# Nanobody designs against a Cellulomonas EFTu-like protein

The target is a translation elongation factor EFTu-like domain-containing protein from Cellulomonas.

Target sequence: MGLFSRRTVDLQPQQPFTFVVEDLFTITAVGHVLTGRVTSGVMTRGQSAELRLPGGARPVTIRRIESRRRKQEQVLAGAEAGVVLDGFGSDDVPTKPGGDHRVIDSAALRGVELIGH

Starting nanobody, numbered sequentially along the chain: QVQLVESGGGLVRPGGSLRLSCAASGSIYGIMNGGWYRQAPGKQRELVARIYSDSDTKYADSVKGRFTISRDNAKNAVYLQMNSLKPEDTAVYYCNAKVYDGVFGPYWGQGTQVTVSS

Backbone model:
């Protein structure tokens, strides 16, 4: 009991959160990574959330959180993080014209909120 | 493991120009977004310019029209072209970059001094 509490990572209960997107990039081995900052609450891996895209909110699940050069189970308000979401795939990545083809438009996602309830 | 190395600082007269460089080493994914911050003695560190993964940019009002941020993904580098320099631009300039090396990790360079003086 006491030994566990002295050396464990202090996990918070899963709770509502807001994460504000700053950028998007794609890494072949990882997928689509949304980077940003938790502005309130506690973001937990596996938590259900909604991504409030300009075209409408969509349900997502937090598959992976990375912060401070580590995979994390939780990230608290104030922290920067990257997230990979189940429910956000290649068809959801905004694009813009780039010559004779389309390129990723990460600016369209800047300021988008990911809300966990 | 990842290191950000700034270069290009120095002493310059008012109205002059400098080009700062920030290169990342040790990452196979390169710089995902990057920026320049500056800190003058006795002041808080402030954003100067930032360039995002889609090459969108953000500038402090005090440098708009005089400074241009750019990137070279092949060299894992971010640049700051500083024109029409003023004495109030005197500061230590720090590179900050979000670099994905298996995990997300913002890194800071050690800083490069820019002094604008007669």
């Amino acid at each position: 009991m006491g030994l566990f509490s002295r050396r464990t990572v202090d996990l918070q209960p899963q709770q509502p959160f807001t994460f504000v997107v700053e950028d998007l990039f794609t890494i072949t081995a990882v997928g689509h990574v949304l980077t940003g900052r938790v502005t309130s609450g506690v973001m937990t891996r596996g938590q259900s959330a909604e991504l409030r895209l300009p075209g409408g909110a969509r349900p997502v699940t937090i598959r992976r959180i990375e912060s401070r050069r580590r995979k994390q189970e939780q990230v608290l308000a104030g922290a920067e993080a990257g997230v990979v979401l189940d429910g956000f795939g290649s068809d959801d990545v905004p694009t813009k014209p780039g010559g004779d083809h389309r390129v990723i438009d990460s600016a369209a996602l800047r300021g988008v909120e990911l809300i966990g309830h | 493991q990842v290191q950000l190395v700034e270069s290009g600082g120095g002493l310059v007269r008012p109205g002059g120009s400098l080009r700062l460089s920030c290169a990342a080493s040790g990452s196979i994914y390169g710089i995902m977004n990057g920026g320049w911050y500056r800190q003058a003695p006795g002041k808080q560190r402030e954003l100067v310019a930032r360039i995002y993964s889609d090459s969108d940019t953000k500038y402090a009002d005090s440098v708009k029209g005089r400074f241009t941020i750019s990137r070279d993904n092949a060299k894992n580098a971010v640049y700051l072209q500083m024109n029409s320099l003023k004495p109030e631009d005197t500061a230590v300039y720090y590179c900050n970059a979000k670099v994905y090396d298996g995990v997300f990790g913002p890194y800071w360079g050690q800083g490069t001094q820019v002094t604008v003086s007669s």

All structures and outcomes are computed rather than measured, with each effect drawn from a comparison of predicted interfaces.

## 1. Gly102→Leu

Gly102, in the binder's CDR3 loop, hydrogen-bonds through its backbone to target Arg64. Gly102→Leu is predicted to bind far more loosely than the reference (the best design so far, here the starting nanobody) and is dropped. The model cannot place the variant reliably. The loop may need glycine's small size or backbone freedom.

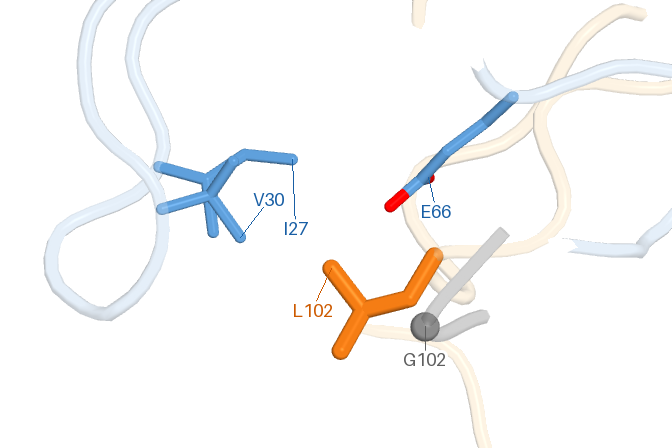
Gly102→Leu overlaid on the reference pose near Ile27, Val30 and Glu66, with the old side chain gray, the new one orange and target residues blue. Here and below, any dashes link polar atoms that lie close in one sampled model; the text counts only contacts that most of the models share.

## 2. Tyr52→Phe/Tyr107→Phe

Tyr52 in CDR2 lies against target Glu22, Asp23 and Arg110, and Tyr107 in CDR3 against target Arg69. With both replacements, predicted binding roughly matches the reference, which stays. Both rings keep their partners, except that Phe52 loses Asp23. Neither hydroxyl appears essential.

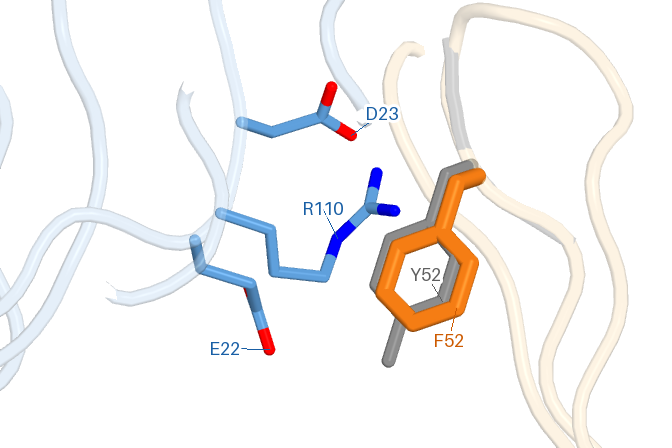
Tyr52→Phe beside target Glu22, Asp23 and Arg110.

## 3. Phe104→Trp

Phe104 in CDR3 contacts target Thr35 and Glu66 and shares a backbone hydrogen bond with Arg69. Phe104→Trp is probably tighter in the prediction, and becomes the reference. Trp104 keeps Thr35, adds target Phe25, Glu80, Ala81 and Gly82, and directs its backbone bond to Glu66. The larger ring plausibly covers more of the target's strands.

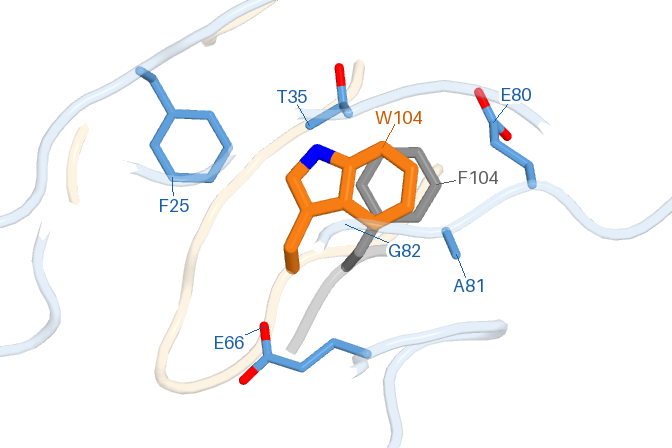
Phe104→Trp among target Phe25, Thr35, Glu66, Glu80, Ala81 and Gly82.

## 4. Pro106→Leu

Pro106 in CDR3 only grazes target Arg69 and Glu80. The replacement is a large downgrade to predicted binding and is discarded. Leu106 retains just a faint contact with Glu80. The contacts explain little, but proline's rigidity may help shape the loop.

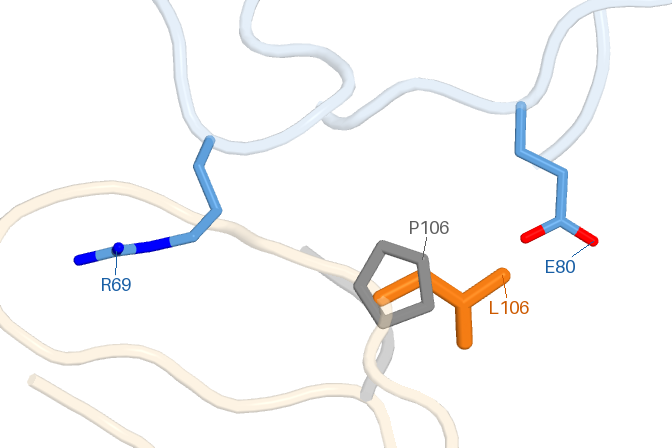
Pro106→Leu near target Arg69 and Glu80.

## 5. Gly102→Tyr/Tyr107→Phe

Gly102 now lightly brushes target Arg64 and Glu66, while Tyr107 rests on Arg69. Relative to the reference, computed binding deteriorates sharply, and neither replacement is kept. Phe107 holds its contact, but Tyr102 hardly reaches Arg64, and binder Tyr29, Tyr100 and Val103 lose target Ile27, Phe25 and Glu66, respectively. Since design 2 tolerates Phe107, bulk at 102 is the likelier cause.

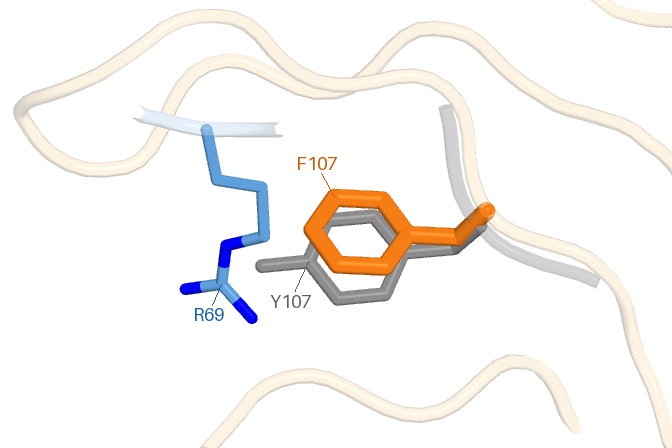
Tyr107→Phe beside target Arg69.

## 6. Arg50→Gly/Tyr52→Leu

In CDR2, Arg50 has no consistent target partner, whereas Tyr52 meets Glu22, Asp23 and Arg110. This design is a much weaker predicted hit than the reference and is set aside. No dependable binding arrangement emerges. Leucine may be a poor substitute for a flat ring, or glycine may loosen the binder's strand; the pair does not separate these effects.

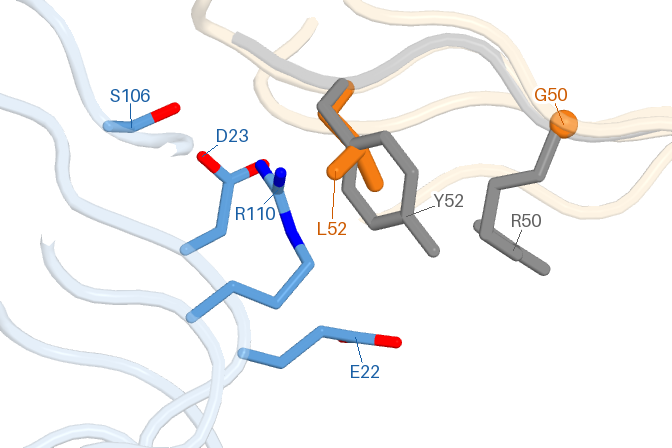
Arg50→Gly/Tyr52→Leu overlaid on the reference pose near target Glu22, Asp23, Ser106 and Arg110.

## 7. Gly102→Leu

This replacement returns in the Trp104 background, where Gly102 has only marginal contact with target Arg64 and Glu66. It is predicted to make the binder far looser, so the reference stands. Leu102 makes the same marginal contacts, which leaves the loss unexplained at the interface and suggests a cost in loop conformation.

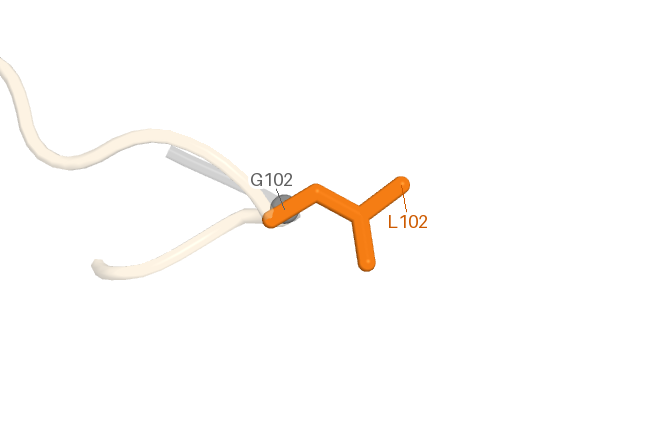
Gly102→Leu, with no target residue close enough to be drawn.

## 8. Gly102→Leu/Val103→Asn/Trp104→Phe

Gly102 skirts target Arg64 and Glu66, Val103 contacts Glu66 and Arg69, and Trp104 covers the patch around Phe25 and Thr35. Against this triple replacement, the reference remains by far the better predicted binder. The variant's placement is uncertain. Leu102 is costly enough alone that little can be inferred about the other two changes.

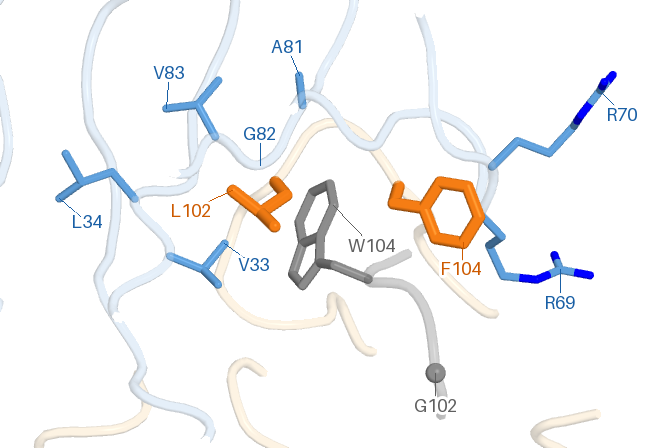
Gly102→Leu and Trp104→Phe overlaid on the reference pose near target Val33, Arg69, Ala81 and Gly82.

## 9. Lys98→Tyr/Val103→Asn

In CDR3, Lys98 forms a salt bridge with target Glu80, and Val103 lies against Glu66 and Arg69. The pair is probably tighter than the reference, as modelled, and both replacements are carried forward. Tyr98 settles on target Phe25 and Thr35, while Asn103 keeps Glu66. Binder Trp104 shifts from Thr35 and Glu80 toward Ile27 and Val30, and Met32 also gains Ile27. Added nonpolar burial may outweigh the lost salt bridge, though neither replacement can be credited alone.

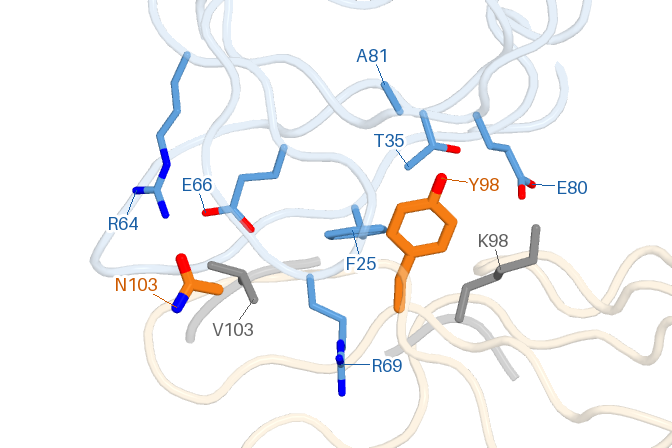
Lys98→Tyr/Val103→Asn near target Phe25, Thr35, Glu66, Arg69 and Glu80.

## 10. Asp56→Glu/Pro106→Gln

Asp56 in CDR2 pairs with the charge of target Arg110, and Pro106 now sits against Ser67. The combination is a steep downgrade to computed binding and is not retained. The longer Glu56 loses the salt bridge. Gln106 hydrogen-bonds to target Glu80, but binder Gly102 loses its bond to Arg64. Either a misplaced charge or a less rigid loop could be responsible.

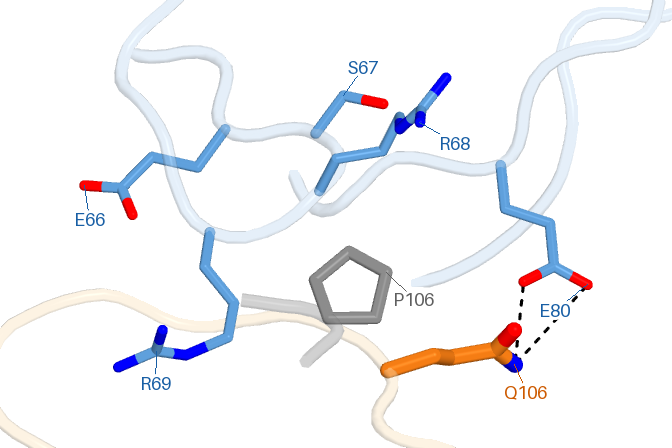
Pro106→Gln near target Ser67, Arg69 and Glu80.

## 11. Asp101→Gly/Asn103→Gln/Trp104→Phe

Asp101 in CDR3 has no lasting target contact, and Asn103 touches Glu66. Trp104 occupies a largely nonpolar patch that includes target Phe25, Ile27, Val30, Val33 and Val84. Predicted binding improves, and this design becomes the reference.

Gly101 lightly meets Ile27 and Val30, and Gln103 keeps Glu66. Phe104 covers less than tryptophan but retains Ile27, Val30, Val33, Val84 and the backbone bond to Glu66. Binder Tyr37 and Asn96 gain contacts with target Glu80, and Tyr98 bonds to the Ala81 backbone. A more flexible loop with a smaller ring may seat better, although the individual contributions are unresolved. Set beside design 3, this suggests that the preferred ring at 104 depends on its surroundings.

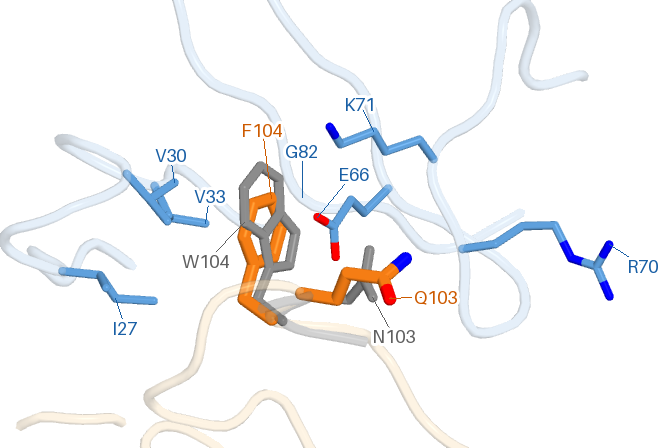
Asn103→Gln and Trp104→Phe near target Ile27, Val30, Val33, Glu66 and Gly82.

## 12. Tyr52→Asp/Asp56→Val/Gly105→Asp

Tyr52 contacts target Glu22, Asp23 and Arg110, Asp56 bridges to Arg110, and Gly105 in CDR3 bonds through its backbone to Glu66. The design is a far weaker predicted hit and is dropped. The model finds no convincing placement. Both new aspartates could face acidic target residues, and valine cannot form a salt bridge, so several causes are plausible.

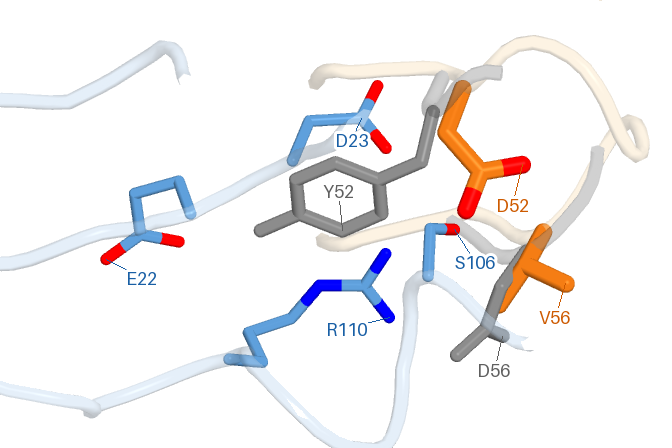
Tyr52→Asp and Asp56→Val overlaid on the reference pose near target Glu22, Asp23, Ser106 and Arg110.

## 13. Tyr100→Lys/Tyr107→Gln

Tyr100 in CDR3 rests on target Ile27 and hydrogen-bonds to Thr28, while Tyr107 lies along Arg69. These replacements likely make the binder looser, by prediction, and are not kept. Lys100 and Gln107 still reach Ile27 and Arg69, but the Thr28 bonds disappear, as do contacts from binder Tyr37, Arg50 and Asn96 to target Glu80. Flexible chains may position the loop less well than rings.

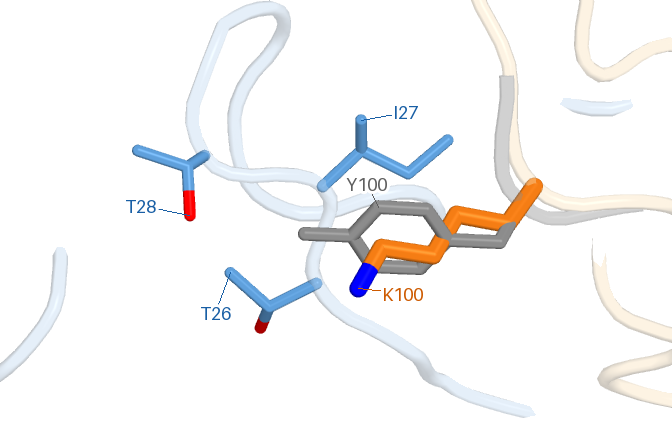
Tyr100→Lys beside target Thr26, Ile27 and Thr28.

## 14. Tyr52→Gln

Tyr52, against target Glu22, Asp23 and Arg110, is replaced alone here. The reference is predicted to remain much the better binder. With Gln52, the complex cannot be modelled with confidence. Given the tolerance of phenylalanine in design 2, the aromatic ring seems to matter more than hydrogen-bonding ability.

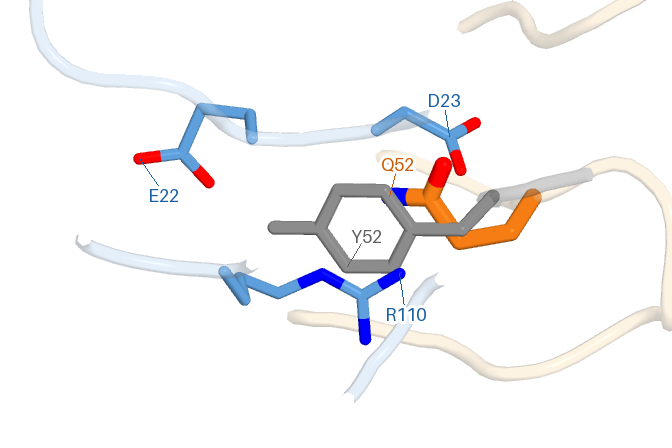
Tyr52→Gln overlaid on the reference pose near target Glu22, Asp23 and Arg110.

## 15. Arg50→Tyr

In the current reference, Arg50 forms a salt bridge with target Glu80. Arg50→Tyr is probably looser in the model and is discarded. Tyr50 finds no stable partner, and binder Tyr37 also loses its packing against Glu80. New contacts from binder Asn33 to target Asp23 and Thr35 apparently do not compensate for the missing charge pair.

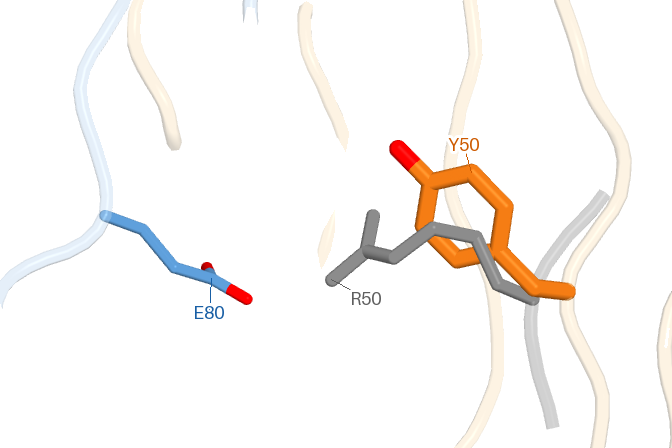
Arg50→Tyr near target Glu80.

## 16. Asp56→Ser

Asp56 makes a salt bridge with target Arg110. Serine here is a downgrade to predicted binding, so the reference is unchanged. Ser56 still hydrogen-bonds to Arg110, but binder Asp54 loses its own salt bridge to that residue. A neutral hydrogen bond seems insufficient to replace the short acidic side chain.

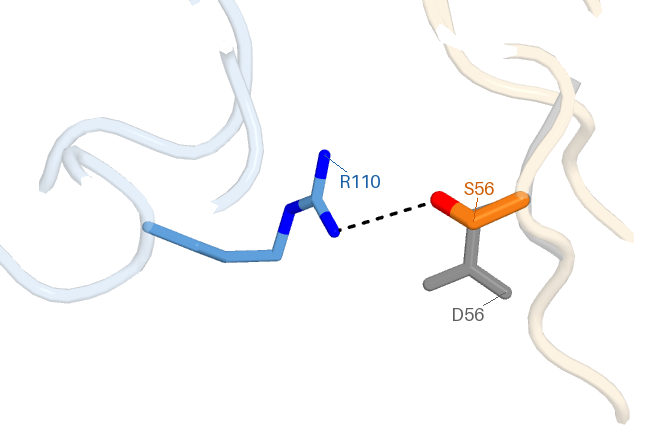
Asp56→Ser beside target Arg110.

## 17. Tyr52→Phe/Gly102→Arg/Gly105→His

Tyr52 contacts target Glu22, Asp23 and Arg110, while the backbones of Gly102 and Gly105 bond to Arg64 and Glu66, respectively. Computed binding deteriorates greatly, and none of the replacements is kept. Phe52 preserves its contacts, and His105 keeps its bond while adding contact with target Glu66, Ser67 and Arg69. Arg102 loses the Arg64 bond, and binder Tyr37 and Asn96 lose contacts with Glu80. Earlier designs point to position 102, though His105 may contribute.

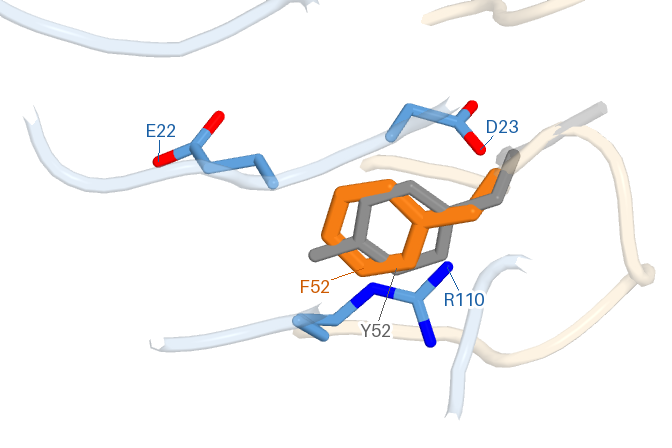
Tyr52→Phe beside target Glu22, Asp23 and Arg110.

## Final design and target preferences

Design 11 is the best overall, with a confidently modelled interface and far better predicted binding than the start. Its net changes are Lys98→Tyr/Asp101→Gly/Val103→Gln, with position 104 back at phenylalanine.

Final sequence: QVQLVESGGGLVRPGGSLRLSCAASGSIYGIMNGGWYRQAPGKQRELVARIYSDSDTKYADSVKGRFTISRDNAKNAVYLQMNSLKPEDTAVYYCNAYVYGGQFGPYWGQGTQVTVSS

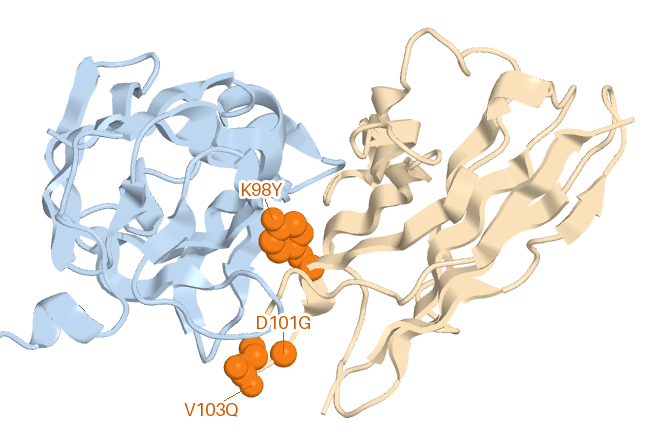
The final complex, with the target pale blue, the binder pale orange and side chains that differ from the start as orange spheres.

In CDR2, the predictions favor an aromatic ring at 52 against target Glu22, Asp23 and Arg110, aspartate at 56 facing Arg110, and arginine at 50 facing Glu80. Binder Asn33 and Ser53 bond to target Asp23, and Asp54 pairs with Arg110, but these positions are untested.

In CDR3, they favor aromatic side chains: Tyr98 on target Phe25 and Thr35, Tyr100 at Ile27 and Thr28, Phe104 in the nonpolar patch around Val30 and Val33, and a ring at 107 along Arg69. Gly101 and Gln103 accompany these in the best design, without separate evidence for either.

The predictions argue against replacing binder Gly102 or Pro106, removing the ring at 52, or giving up the charge pairs at 50 and 56. Gly105 is also safest retained, although it is only ever replaced alongside other residues.